Client: Which surface of the target does the binder cover?

Consultant: A stretch of strands, with adjoining loops and a short helix, on a C-type lysozyme inhibitor domain-containing protein from a Rhodobacterales bacterium. Every structure and outcome here is computed, with no experiment behind it.

Client: The target sequence is MLKIKISLIFFLFHLSNVVVADEHSLSTTFSCDVLRHVQVLRTVITEFDKFKFEVIVKKENIVLTDRYFYGSSNLEYLNKESENNWLASDGTNRFKLNKNYLYISRLDSVGVKSISAFCKIKKFE

The starting nanobody is QVQLQESGGGLVQAGGSLRLSCAASGSISSIYGYTWYRQAPGKQREWVATMFSNGSKNYASSVEGRFTLSRDNAKNTVYLQMNSLKPEDTAVYYCNLQQGWAAYWGQGTQVTVSS

Folding the sequences together gives this model.
């Protein structure tokens, strides 16, 4: 009786230590390099400079932390949780990350903006 | 964040002129372009003119030849010179700024053209 309770407590402590490392990362940070960034406005196509940015994939949402995305940075998932395939939106912006390839688009009353990027895992937290 | 402030609206007789200003303030960085829209009571918002970051300009056919865009990059301000105004130009004029991934709108300025 007492040995079983102590062993169960020790076992739960071991599981808590492994589970306290949180077997599901709270977030994964990707480093993304822009491949193409274009806007279409009234038939005019403009290509913008390439840059690097970070994407944080959290359990509840996707966050774009770069100041470039300020005001458009908190995206809710559209798909069920799935391995290496994240679809998200905030109603105006659409986000798709499949493996290493990211596509973001924005449609508003002025036009369409898009980014394609190549992303690598930077860290787990 | 970016704030836009339109100014220069008012009451003018047909054939007259007004100059609208759109001043951007706050975190100004990679401005893609400025666009003027207008909305008359009971109508949909109508595109008027766009100034792109490279200085090129597009106008709606209803205003081409009468309206002219210009800008002052030091002041982060775009201007809409409106000449040969008609009663049909009566509307609230809105400025839109495309900067980076975002779009920003001003509060609008009233233009009234009397016959």
């Amino acid at each position: 009786m007492l040995k079983i309770k102590i062993s169960l407590i020790f076992f739960l402590f071991h599981l808590s230590n492994v589970v306290v490392a949180d077997e599901h990362s709270l977030s994964t940070t990707f480093s993304c390099d822009v491949l193409r960034h274009v806007q279409v406005l009234r038939t005019v196509i403009t290509e913008f400079d390439k840059f690097k940015f970070e994407v944080i994939v959290k359990k509840e949402n996707i966050v774009l932390t770069d100041r470039y995305f300020y005001g458009s940075s908190n995206l809710e998932y559209l798909n069920k949780e799935s391995e290496n395939n994240w679809l998200a939106s905030d109603g105006t912006n659409r986000f798709k990350l499949n493996k290493n390839y990211l596509y973001i688009s924005r449609l508003d009353s002025v036009g369409v903006k898009s980014i394609s990027a190549f992303c690598k895992i930077k860290k787990f937290e | 964040q970016v704030q836009l402030q339109e100014s220069g609206g008012g009451l003018v007789q047909a054939g007259g002129s007004l100059r609208l200003s759109c001043a951007a303030s706050g975190s100004i960085s990679s401005i893609y372009g400025y666009t003027w829209y207008r909305q008359a009571p009971g109508k949909q918002r109508e595109w008027v003119a766009t100034m792109f970051s490279n200085g090129s300009k597009n106008y709606a056919s209803s205003v081409e030849g009468r309206f002219t865009l210009s800008r002052d990059n030091a002041k982060n301000t775009v201007y809409l010179q409106m000449n040969s105004l008609k009663p049909e130009d009566t509307a609230v004029y809105y400025c839109n700024l495309q900067q980076g991934w975002a779009a920003y709108w001003g509060q609008g300025t009233q233009v009234t053209v009397s016959s």

Numbering runs sequentially along each chain, without an antibody scheme. The start has no reliable pose, so its contacts are unknown. Do glutamate in place of Ser27 and lysine in place of Tyr32, in CDR1, with serine in place of CDR3's Asn96, improve affinity?

Consultant: No, predicted affinity is poorer. The pose remains uncertain, so contacts cannot explain why.

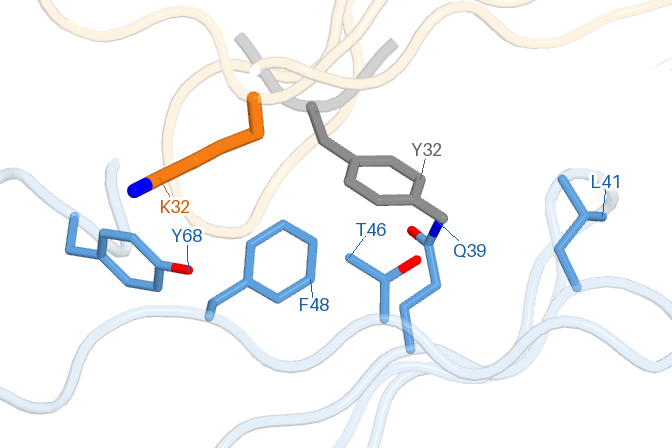
Lysine in place of Tyr32 near target Gln39, Phe48 and Tyr68, with old side chains gray, new ones orange and target residues blue. Each close-up shows one of several predicted models, with close polar atoms joined by dashes; only those that persist from model to model count as bonds in the text.

Client: Tell me whether tryptophan in place of Tyr32, with lysine in place of CDR3's Trp101, gains or loses affinity.

Consultant: It loses predicted affinity, again without a dependable pose. Removing a large aromatic from CDR3 may cost binding surface, but the swaps cannot be separated.

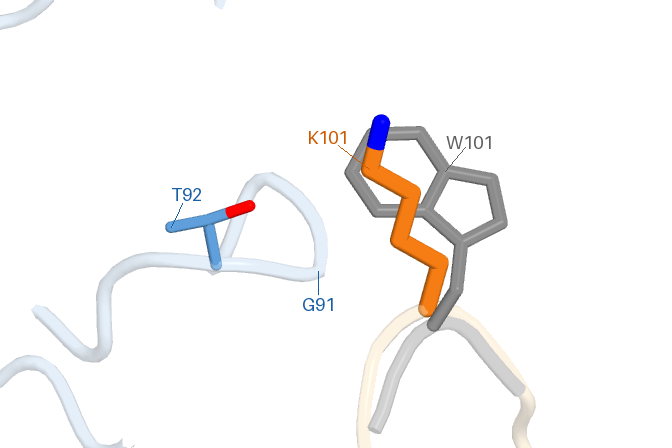
Lysine in place of Trp101 near target Gly91 and Thr92, with the old binder laid onto the new pose.

Client: Is asparagine in place of Tyr32 a downgrade, when CDR2 takes leucine in place of Phe52 and lysine in place of Asn58?

Consultant: No, a predicted upgrade, and it becomes the parent sequence, the basis for further swaps. A credible pose appears. Asn32 hydrogen-bonds to target Gln39 and rests against Phe48, Leu52 meets target Leu41 and Val44, and Lys58 also lies on Val44. Smaller residues at 32 and 52 may let the loops settle closer.

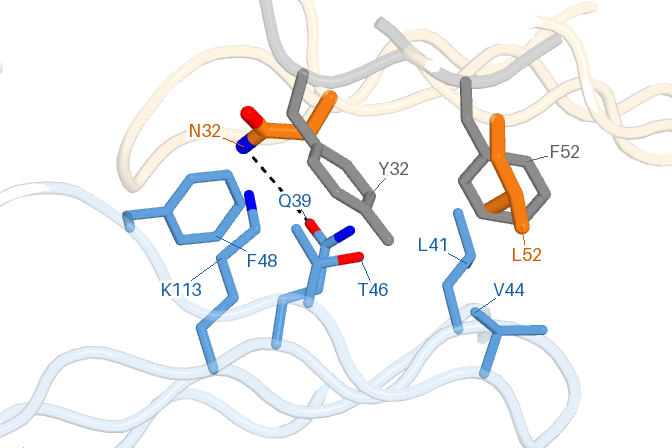
Asparagine in place of Tyr32 and leucine in place of Phe52, near target Gln39, Leu41, Val44 and Phe48.

Client: CDR2's Thr50 contacts target Leu41 and Arg42, while CDR3's Ala103 grazes Arg106, Asp108 and Lys113. Do leucine in place of Thr50 and glycine in place of Ala103 improve affinity?

Consultant: Yes, predicted affinity is far better, making this the parent sequence. Leu50 lies against target Leu41 and Val44, while Leu52 leaves Leu41. Gly103 only brushes target Arg106 and Asp108. Leucine plausibly suits that hydrophobic pair better than polar threonine, though glycine's flexibility may contribute.

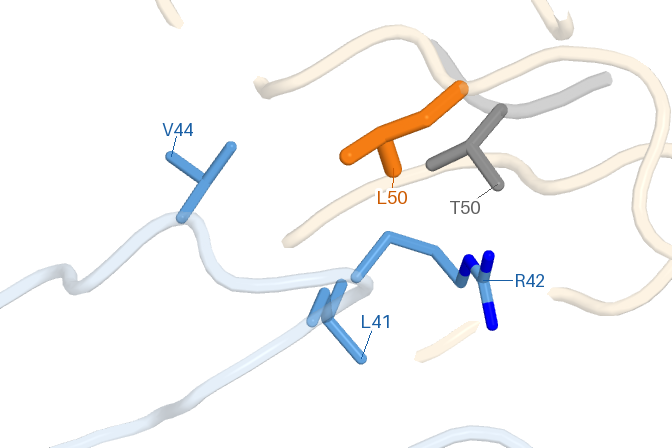
Leucine in place of Thr50, beside target Leu41, Arg42 and Val44.

Client: Besides those contacts, Ala102's backbone hydrogen-bonds to target Lys113. Tell me how affinity moves with methionine in place of Leu50, aspartate in place of Ala102 and lysine in place of Gly103.

Consultant: It drops sharply in the prediction, and the pose becomes unreliable. Two new charges may disturb CDR3, or methionine may fit less neatly than leucine.

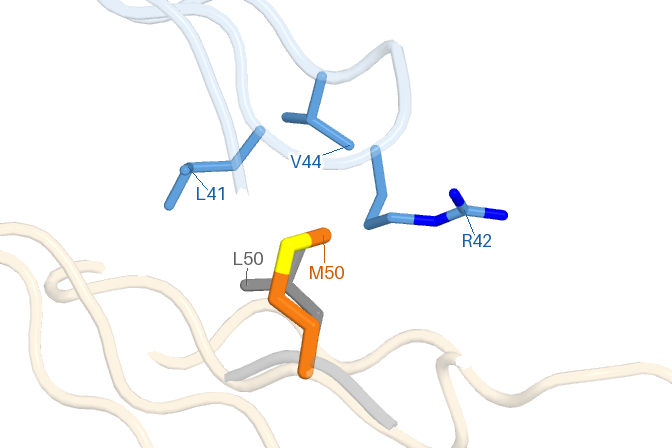
Methionine in place of Leu50 near target Leu41, Arg42 and Val44, with the variant laid onto the earlier pose.

Client: Asn32 touches target Phe48. CDR3's Gln98 contacts target Leu41 and hydrogen-bonds to Asp108 and Lys113, the latter also bonded by Ala102. Is isoleucine in place of Asn32, with tryptophan in place of both Gln98 and Ala102, a downgrade?

Consultant: Yes, a large predicted downgrade, with no trustworthy pose. Tryptophan probably cannot reproduce glutamine's hydrogen bonds, and two bulky rings may crowd the loop.

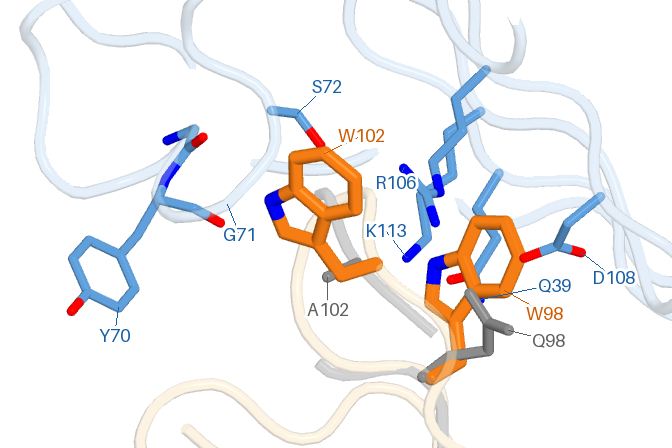
Tryptophan in place of Gln98 and Ala102 near target Tyr70, Asp108 and Lys113, with the variant laid onto the earlier pose.

Client: In CDR1, Ser30 and Gly33 make no lasting contact. Do phenylalanine in place of Ser30 and alanine in place of Gly33 improve affinity?

Consultant: Yes, predicted affinity is better, and both swaps join the parent sequence. Phe30 reaches Arg67 and Tyr68 on the target's helix, Ala33 skims Gln39 and Leu41, and Leu52 loosens from Val44. An aromatic ring suits the flat groups of arginine and tyrosine, so that added surface is the likelier cause.

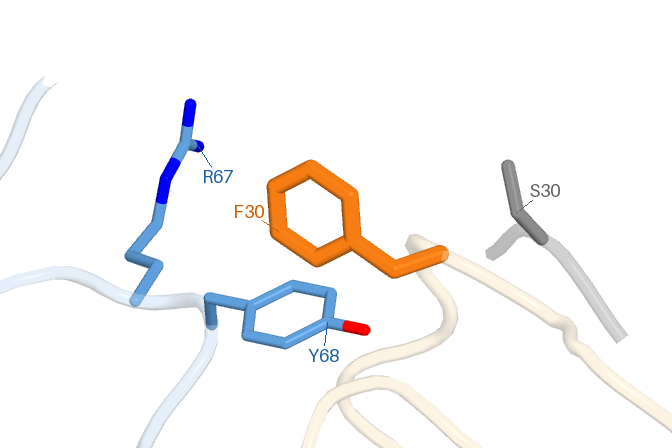
Phenylalanine in place of Ser30, beside target Arg67 and Tyr68.

Client: Lys58 hydrogen-bonds to target Thr43 and the backbone of Arg42, and CDR3's Tyr104 grazes Tyr70. Tell me whether histidine in place of Lys58, with serine in place of Tyr104, gains or loses affinity.

Consultant: Neither; predicted affinity is about unchanged, and the parent sequence stays. His58 trades those bonds for contact with target Val44, and Ser104 has no stable partner. Trp101 gains a backbone bond to target Lys113, perhaps compensating.

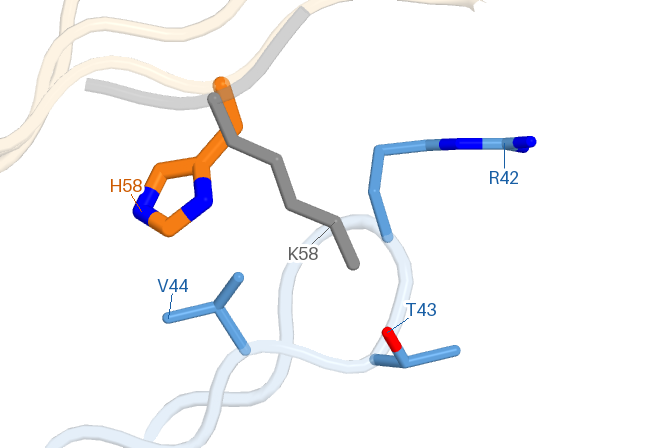
Histidine in place of Lys58, beside target Arg42, Thr43 and Val44.

Client: Asn32 touches target Phe48, Leu50 covers Leu41 and Val44, and the backbone of CDR3's Gly100 bonds to Lys113. Are tyrosine in place of Asn32, valine in place of Leu50 and lysine in place of Gly100 a downgrade?

Consultant: Yes, a large one by prediction. Tyr32 keeps target Phe48 and hydrogen-bonds to Tyr68, which Lys100 also touches while retaining the backbone bond. Val50 reaches only target Leu41, though Leu52 regains Val44. Phe30 loses both helix contacts, suggesting that the larger newcomers displace it.

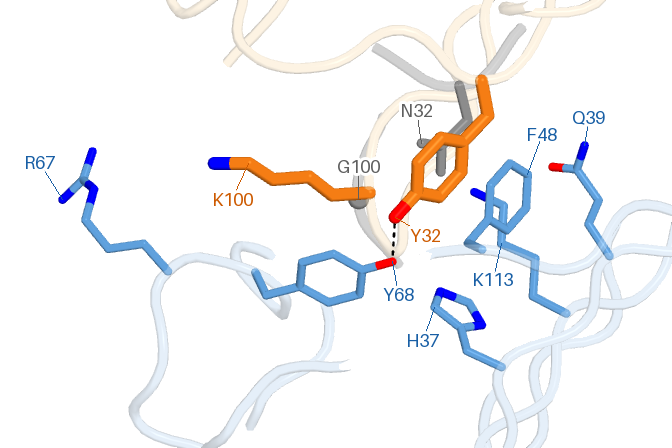
Tyrosine in place of Asn32 and lysine in place of Gly100, near target Phe48, Arg67, Tyr68 and Lys113.

Client: Gly100 has that backbone bond, and Tyr104 brushes target Tyr70. Do glutamate in place of Gly100 and aspartate in place of Tyr104 improve affinity?

Consultant: No, predicted affinity is far poorer, with no convincing pose. Both variants replacing Gly100 fare badly, so the loop may need glycine's compactness, although neither isolates that swap.

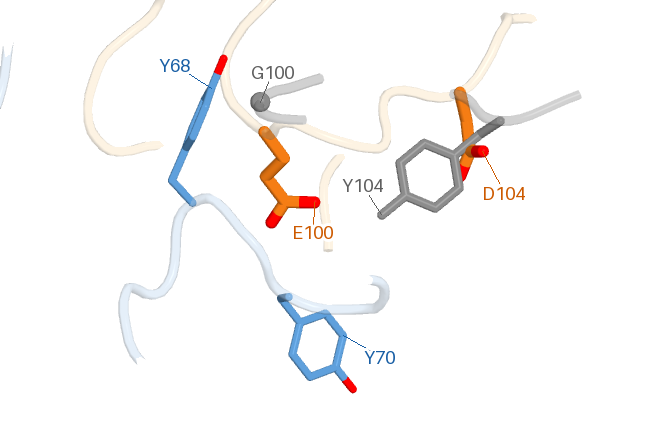
Glutamate in place of Gly100 and aspartate in place of Tyr104, near target Tyr68 and Tyr70.

Client: Leu52 skims target Gln39, Val44 and Thr46, CDR2's Asn54 has no regular partner, and CDR3's Gln99 grazes Lys113. Tell me how affinity moves with threonine in place of Leu52, serine in place of Asn54 and tyrosine in place of Gln99.

Consultant: It gains predicted affinity, and all three enter the parent sequence. Thr52 sits against target Val44, while Ser54 and Tyr99 make no persistent contact. Asn32 now hydrogen-bonds to target Tyr68, and Tyr104 to the backbone of Tyr70, so the benefit may come from reseating the loops.

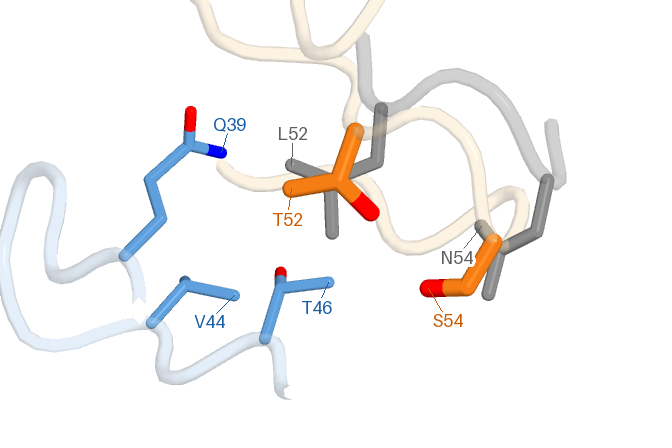
Threonine in place of Leu52 and serine in place of Asn54, near target Gln39, Val44 and Thr46.

Client: Asn32 thus engages target Phe48 and Tyr68, while CDR1's Thr35 lightly touches Leu41 and Val110. Is tryptophan in place of Asn32, with valine in place of Thr35, a downgrade?

Consultant: Yes, a predicted downgrade. Trp32 keeps both partners and the hydrogen bond, Val35 meets target Val110, and Gln98 shifts from Val110 to Leu41. However, Leu50 loses target Val44, and Lys58 its bond to Arg42. Bulk at 32 may push the binder out of position.

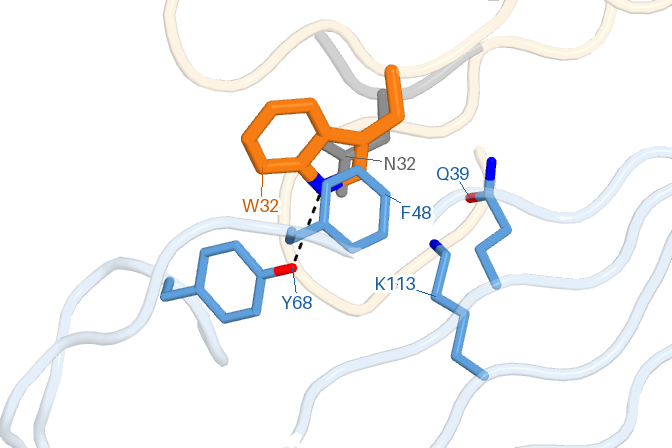
Tryptophan in place of Asn32, near target Gln39, Phe48 and Tyr68.

Client: Leu50 now covers target Leu41, Arg42 and Val44, and Ala102 grazes Tyr70, Ser72, Arg106 and Lys113. Do valine in place of Leu50 and phenylalanine in place of Ala102 improve affinity?

Consultant: No, predicted affinity is about equal, so the parent sequence stands. Phe102 spreads over the target from Phe69 to Ser73, but the shorter Val50 keeps only Leu41, and Gln98 loses Val110. Gains and losses may cancel.

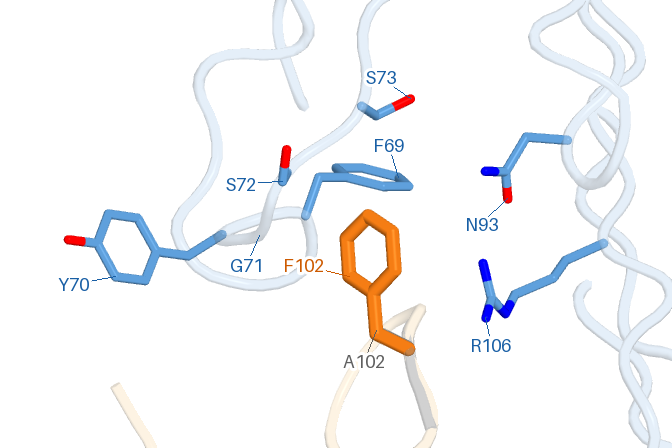
Phenylalanine in place of Ala102, beside target Phe69, Tyr70, Gly71, Ser72 and Ser73.

Client: Ala33 skims target Gln39 and Leu41, Thr52 contacts Val44, and Ala102 has those light touches. Tell me how affinity moves with proline in place of Ala33, arginine in place of Thr52 and isoleucine in place of Ala102.

Consultant: It loses much predicted affinity, and no firm pose remains. Proline could distort CDR1, or arginine could be too long and charged beside target Val44. Size alone at 102 seems an unlikely cause, since phenylalanine fits.

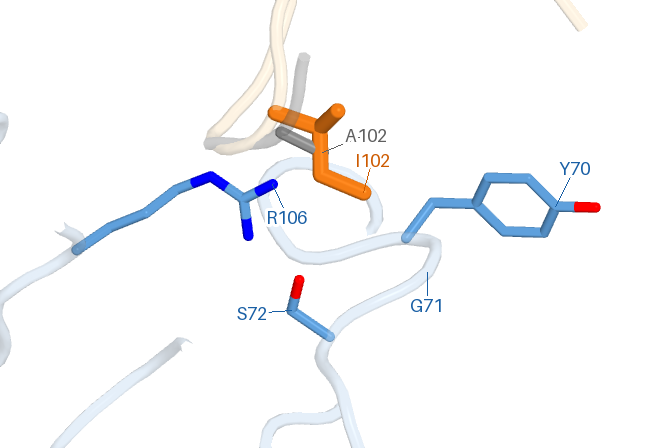
Isoleucine in place of Ala102, near target Tyr70, Gly71, Ser72 and Arg106.

Client: Leu50 has its three partners, and Asn96 rests on target Val110. Is methionine in place of Leu50, with aspartate in place of Asn96, a downgrade?

Consultant: Yes, a steep predicted downgrade, leaving the pose uncertain. Burying a charge against valine is probably costly. Methionine is also suspect, since both variants carrying it lose their pose, but it never appears alone.

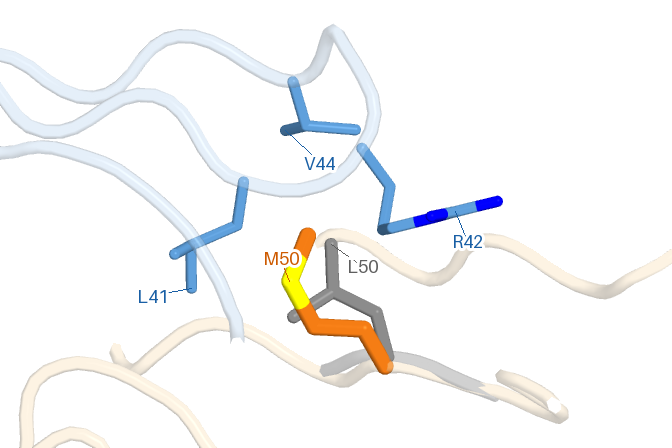
Methionine in place of Leu50 near target Leu41, Arg42 and Val44, with the variant laid onto the earlier pose.

Client: Phe30 lies on target Arg67 and Tyr68, Ala33 skims Gln39 and Leu41, and Gly103 brushes Arg106 and Asp108. Does aspartate in place of Phe30, with tyrosine in place of both Ala33 and Gly103, improve affinity?

Consultant: No, predicted affinity is far poorer, without a reliable pose. The ring against the helix is gone, and the tyrosines may lack room.

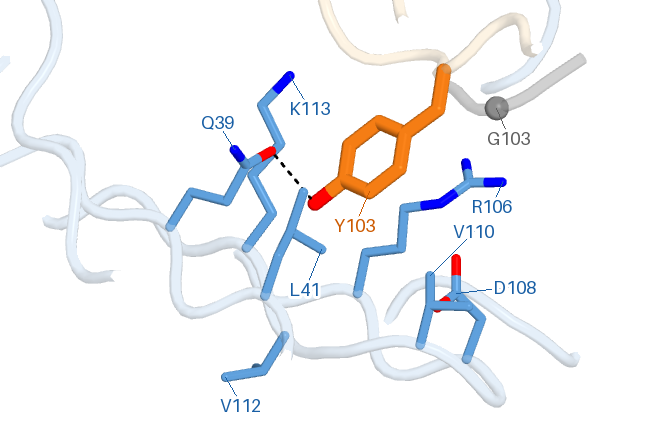
Tyrosine in place of Gly103, near target Arg106, Asp108, Val110 and Lys113.

Client: Which design is best overall?

Consultant: The current parent sequence, predicted to bind far better than the start, with a confidently modelled interface: QVQLQESGGGLVQAGGSLRLSCAASGSISFINAYTWYRQAPGKQREWVALMTSSGSKKYASSVEGRFTLSRDNAKNTVYLQMNSLKPEDTAVYYCNLQYGWAGYWGQGTQVTVSS

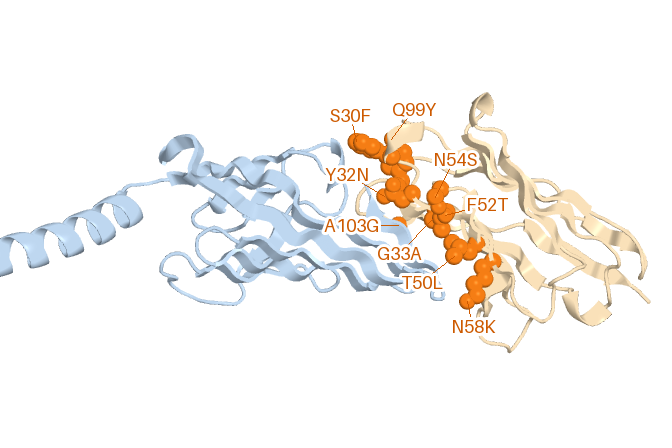
The whole final complex, target pale blue and binder pale orange, with side chains that differ from the start as orange spheres.

Client: What does this target want from a binder?

Consultant: The predictions favor a large aromatic at binder position 101. Tryptophan there nestles among target His37, Tyr68, Phe69, Ile104 to Arg106 and Lys113 to Ile115, hydrogen-bonding to Asn93 and the backbone of Tyr68. They also favor an aromatic at 30 against the helix, a small polar residue at 32, and leucine at 50 with compact threonine at 52 over the target's Leu41 and Val44 patch.

Binder Gln98 and Gly100 supply hydrogen bonds to target Lys113, while uncharged Asn96 and framework Tyr37 and Trp105 surround target Val110. Binder positions 58 and 104 look more forgiving.

The predictions disfavor bulk at binder positions 32, 33, 98, 100 and 103, methionine at 50, and new charges in CDR3. Those swaps all come in combinations, so each warning is an inference.